# Designing a minibinder against QueE

The target is 7-carboxy-7-deazaguanine synthase QueE from Pseudonocardiaceae, possibly a single domain of it.

Target sequence: MADAFISFQGEGPMIGHRAAFVRISGHRGSDIAAWLECQRVDLLVLTGDEPLRQQQALVELARSVGTSVRLLVETQGTITPAREVAELVDVFVVNVKLAHSGVARTARIVPEAIAALAVTGKAHWKFVARTISDLGEIADLVEEFALRPVWVVPYGTTPAAVLDGQRRLADAVLGRGWNLSTRLHILL

Starting binder, 65 residues: MSESLKNKYREAAQEIAEHGSPHDFFEFLSDVRFELEAEGEASEEEIEELLDELFEDFLNEIQNR

Backbone model:
Amino acid sequence: MADAFISFQGEGPMIGHRAAFVRISGHRGSDIAAWLECQRVDLLVLTGDEPLRQQQALVELARSVGTSVRLLVETQGTITPAREVAELVDVFVVNVKLAHSGVARTARIVPEAIAALAVTGKAHWKFVARTISDLGEIADLVEEFALRPVWVVPYGTTPAAVLDGQRRLADAVLGRGWNLSTRLHILL
Amino acid sequence: MSESLKNKYREAAQEIAEHGSPHDFFEFLSDVRFELEAEGEASEEEIEELLDELFEDFLNEIQNR
């Protein structure tokens, strides 16, 4: 299957769940439903590119796989989900970029999209944090948009960096009432 | 968008194809789109064409490993 693979969800609320990971492409249809039956999974993660840029294809895929498979969409939080998408998706994991990404705030923080995702009641807000000061930035966003639940993911692309980040941030994340996530796919 | 910028992403994609996982590549594609959209110089059509090219090249490299 060219646009899909099987793995564990590595971060956030569904961590450790066996899932199909699928990239939606604007240039092709694919027989994902038949492939999924062969894989015996009950979780489909749409990711690998901003899935909300392909909402027509997302709806078509969701309907072809039916309701026996939970549908999780990973999004950057910059595009408003259409009503039909919001109805079909079971979980949004919203990966909001912080200042350490180097991207201008106006590009990474789109208030209309954040508000629309929050109203679905299906969003989990995931942030990559390097430092304690990043937690302050998250707190400002949480207060501005009433974001809950919050997941903090340590910055790092190696097992050592991930473990160090978790240890360094844990007390502060706990004290703020947020969830701490590892990056399981990096540790494996 | 310039060929120099496209070549930068092509080289990064090749490194992931040689040493990374499909999971790493999916994260990379998301980052490329985000960076290009934030920069604002590339059209949506140009971004889509590049992402599809990078993905097709990645699949070819994986099949040949």

All structures here come from models, and every effect on binding is predicted from them rather than measured.

## Round 1: What does E37K do?

The starting design is the first parent. Its E37, on helix 2, forms a salt bridge with target R53.

Result: Predicted affinity falls. The variant cannot be placed reliably on the target, perhaps because lysine and R53 repel each other.

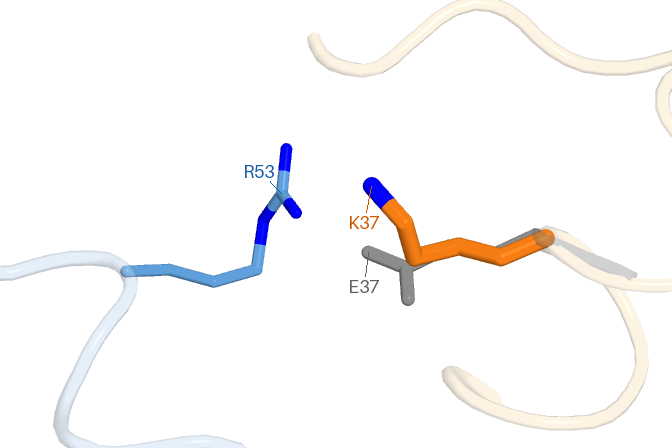
E37K overlaid on the parent's pose near target R53, with the old side chain gray, the new one orange and target residues blue. In every panel, a dashed line is a polar contact in that particular model; a bond that most other predictions lack is treated as absent in the text.

## Round 2: How does A38M fare?

Next along the binder's helix, A38 rests against target V103.

Result: A38M is a poorer predicted binder, with no dependable docking arrangement. Methionine may need more room than this spot offers.

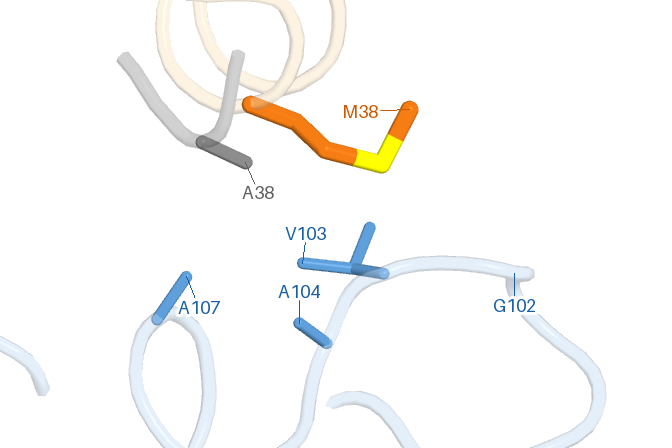
A38M with target G102, V103, A104 and A107.

## Round 3: What happens with E27R?

Binder E27, also on helix 2, pairs with target R183 but lies near the like-charged target E11.

Result: Computed binding goes down sharply, and the binder's placement becomes uncertain. Repulsion from R183 plausibly outweighs any attraction to E11.

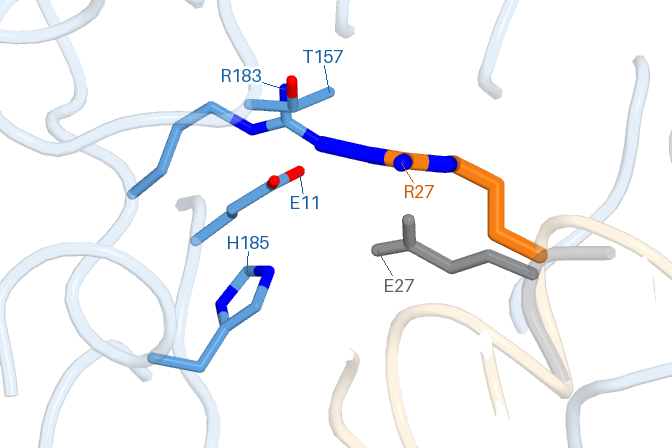
E27R with target E11, T157, R183 and H185.

## Round 4: What does E37Y change?

This replacement exchanges the binder's salt bridge partner for target R53 for an aromatic ring.

Result: Predicted affinity holds about level, and the parent stays. Tyrosine only grazes target T78 and A107, while binder E48 picks up a salt bridge with R53, which may compensate.

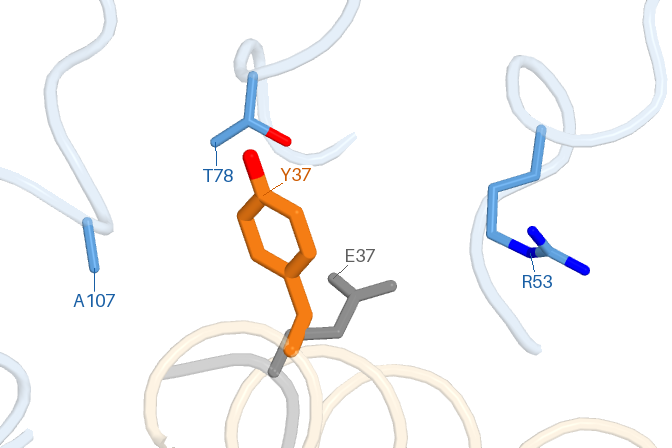
E37Y with target R53, T78 and A107.

## Round 5: How does E27T compare?

A small, neutral threonine replaces the binder glutamate beside target R183 and E11.

Result: Computed binding is essentially unchanged, so the parent is kept. Threonine makes no lasting target contact. Losing the attraction to R183 may be offset by losing the repulsion from E11.

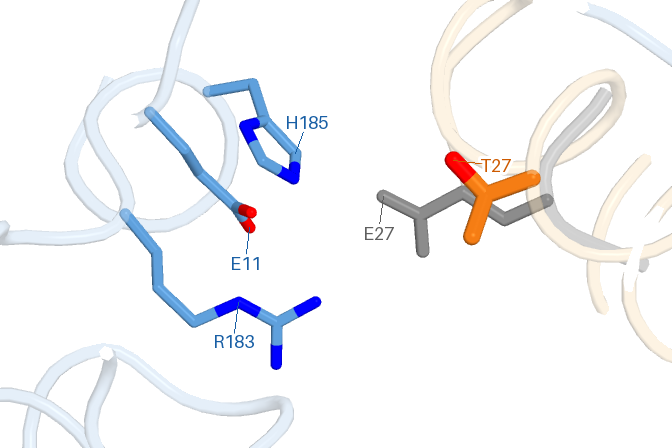
E27T with target E11, R183 and H185.

## Round 6: What about E27K?

Lysine now takes the place of the glutamate that pairs with target R183.

Result: E27K is expected to reduce affinity greatly, and no trustworthy pose emerges. Since threonine is tolerated and arginine is not, positive charge looks like the problem.

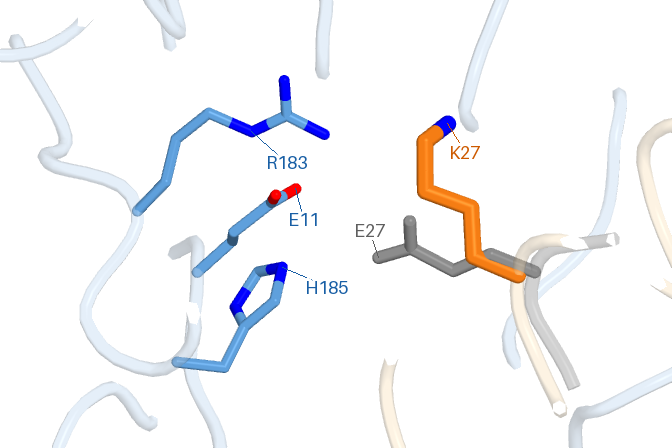
E27K with target E11, R183 and H185.

## Round 7: What does F26K do?

Binder F26, on helix 2, lies against target F5, F21, V22, R23, T47 and G48.

Result: Predicted affinity falls steeply, leaving the binding mode unresolved. A long, charged side chain may be costly to bury here, especially near target R23.

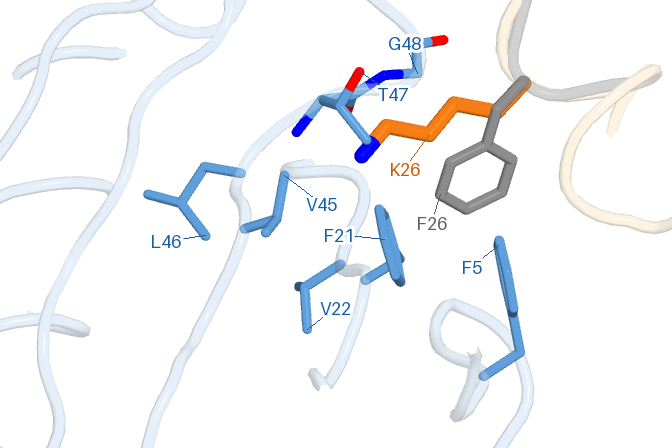
F26K overlaid on the parent's pose, with target F5, F21, V22, T47 and G48 among the residues drawn.

## Round 8: How does A38L fare?

A branched leucine replaces the binder alanine that touches target V103.

Result: Computed binding goes down, again without a reliable pose. Leucine and methionine together suggest that space here is tight.

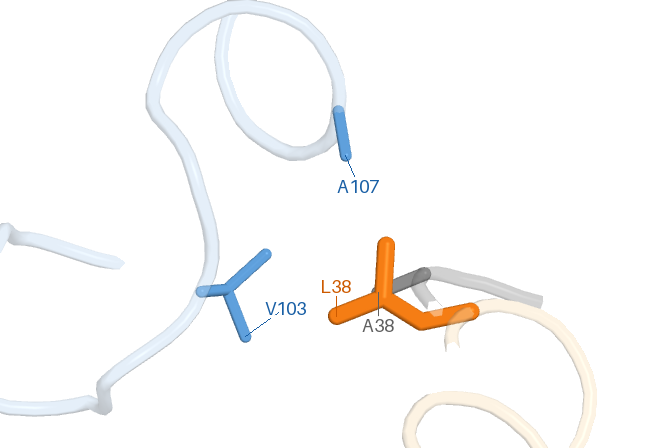
A38L with target V103 and A107.

## Round 9: What happens with E37M?

Flexible, uncharged methionine replaces the glutamate paired with target R53.

Result: Predicted affinity hardly moves, and the parent remains. Methionine just brushes R53. With both neutral replacements tolerated, this salt bridge appears dispensable, and the penalty for lysine probably comes from its charge.

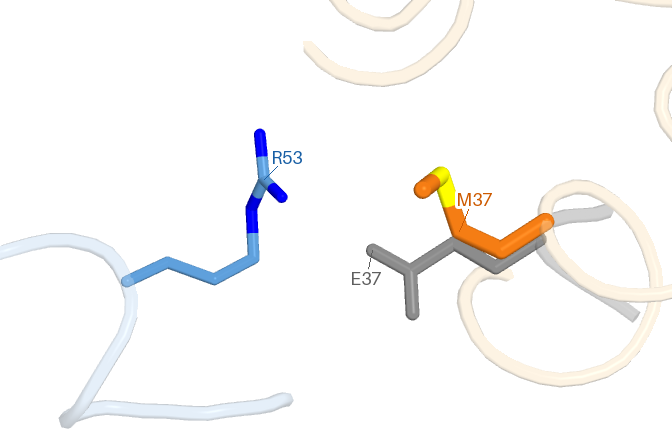
E37M with target R53.

## Round 10: What does H23Q change?

Binder H23, early in helix 2, sits against target F21 and H185.

Result: H23Q is a better predicted binder and becomes the parent. Glutamine keeps those contacts and adds a hydrogen bond to the backbone of target G10, which its flexible amide may reach more easily than a ring can. Binder S30 also settles against target D49.

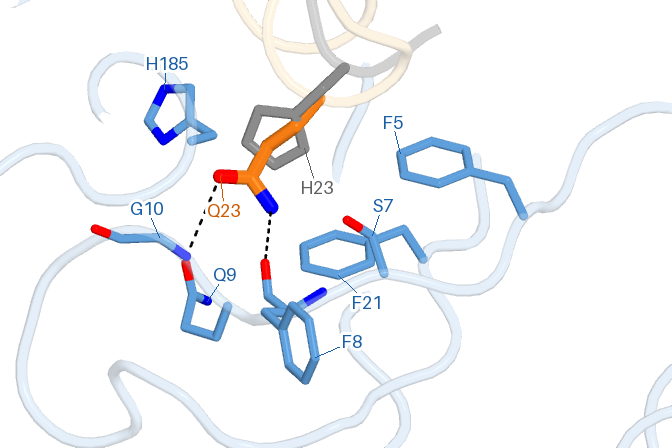
H23Q with target residues including Q9, G10, F21 and H185.

## Round 11: How does F26N compare?

On the H23Q parent, asparagine replaces the ring that contacts target F5, F21, V22, R23, T47 and G48.

Result: Predicted affinity rises greatly, and H23Q/F26N is carried forward. Asparagine hydrogen bonds to target T47 and the backbone of G48 and D49. A short, neutral amide seems to satisfy these polar groups in a way that neither phenylalanine nor lysine does.

The pose also shifts, which may contribute. Binder H19, S21 and P22 gain contacts with target I186, H185 and F21, respectively. Binder Q23 leaves F21 and H185, and binder D24 loses its hydrogen bond to H185.

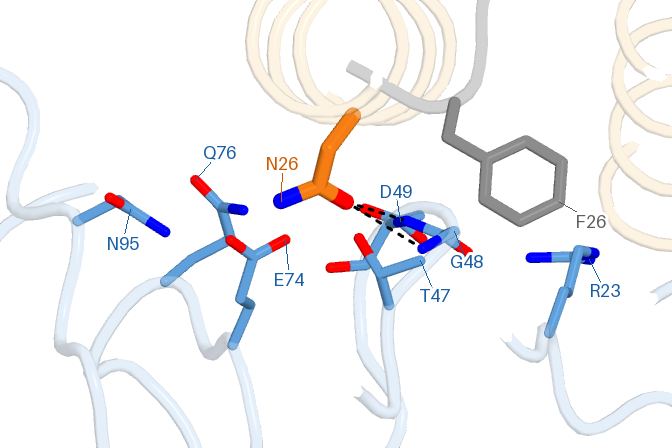
F26N with target residues including T47, G48, D49 and E74.

## Round 12: What does L51S do?

Binder L51, on helix 3, leans against target D49.

Result: L51S is a much poorer predicted binder, although serine hydrogen bonds to D49. Binder Q23 returns to target F21 and H185, but binder P22 loses both and H19 loses target I186. Leucine's bulk may help hold the shifted pose.

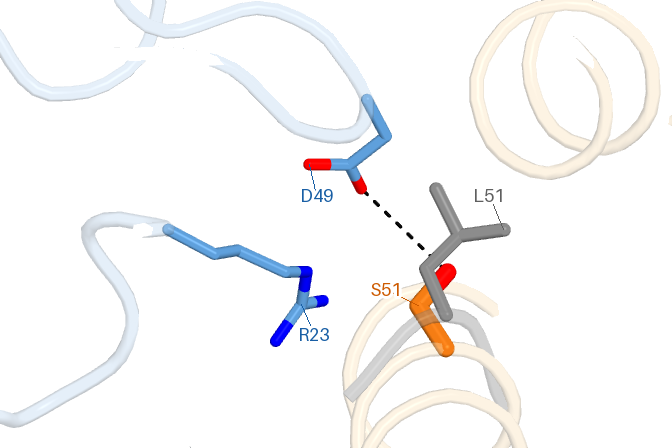
L51S with target R23 and D49.

## Round 13: What happens with Q63R?

Near the end of the binder's helix 3, Q63 only skims target A4 and F5.

Result: Q63R is expected to enhance affinity and joins the parent. Arginine hydrogen bonds to the backbone of A4, probably helped by its longer reach. Elsewhere, binder N26 gains a hydrogen bond to target E74 and binder Q23 nestles against target G10, while binder F55 loses contact with target G48.

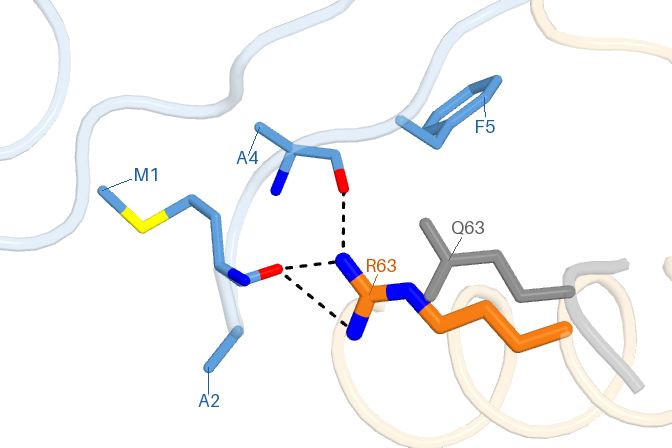
Q63R with target M1, A2, A4 and F5.

## Round 14: How does F34L fare?

Binder F34, on helix 2, covers target K97, V103, A107 and R108.

Result: Computed binding goes down. Leucine still meets K97 and V103 but misses A107 and R108, suggesting that this patch needs a broader side chain. Binder S21 and E27 gain polar contacts with target R183 and K97, respectively, but the binder's H19, P22 and Q23 lose interactions with target I186, F21 and G10.

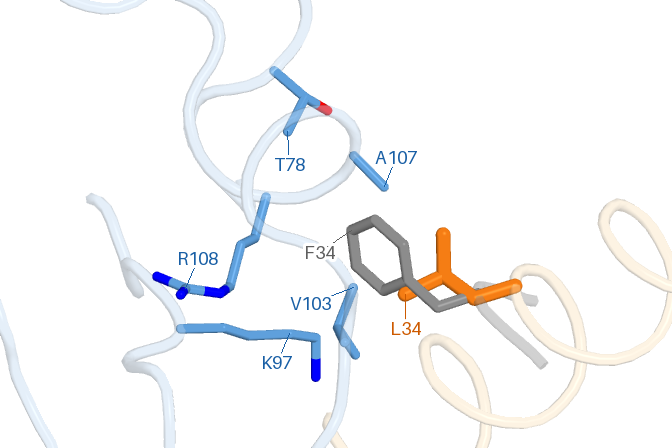
F34L with target T78, K97, V103, A107 and R108.

## Round 15: What does F55S change?

Binder F55, on helix 3, lies across target D3, F5 and R23.

Result: Predicted affinity falls sharply. Serine retains only R23, and the distant contacts rearrange much as with F34L. The ring probably braces helix 3 against the target's N-terminal strand.

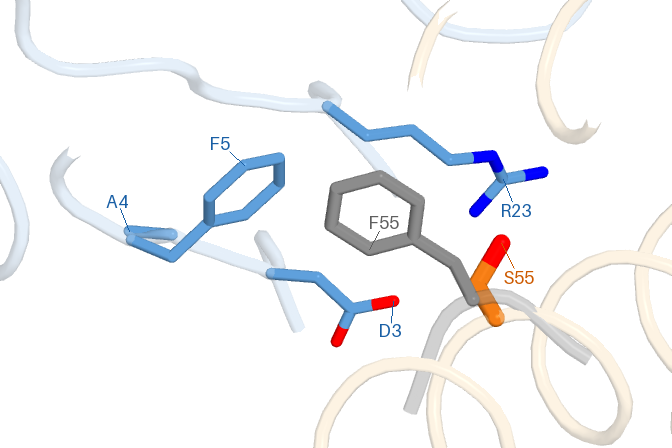
F55S with target D3, A4, F5 and R23.

## What does this target want from a binder?

The best design is H23Q/F26N/Q63R, a far better predicted binder than the start, with a confidently modelled interface.

Final binder: MSESLKNKYREAAQEIAEHGSPQDFNEFLSDVRFELEAEGEASEEEIEELLDELFEDFLNEIRNR

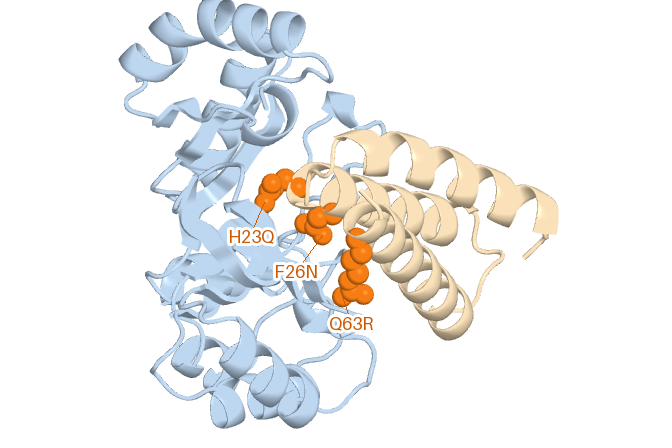
The final complex, with the target pale blue, the binder pale orange and the side chains that differ from the start as orange spheres.

The predictions favor polar side chains that reach the target's backbone. On the binder, that means asparagine at 26 for the target's T47–D49 loop and nearby E74, glutamine at 23 for target Q9 and G10, and arginine at 63 for target A4.

Around these, they favor keeping hydrophobic bulk: binder F34 over the target's V103 patch, L51 against target D49, and F55 against target F5. Shrinking any of them lowers computed binding. Binder P22, F58, L59 and I62 also surround target F5, though they are untested.

In the starting pose, binder positions 27 and 37 tolerate the neutral replacements tried, and 38 does best as alanine. The predictions argue against positive charge at 27 or 37, near target R183 and R53, against lysine at 26, and against larger side chains at 38.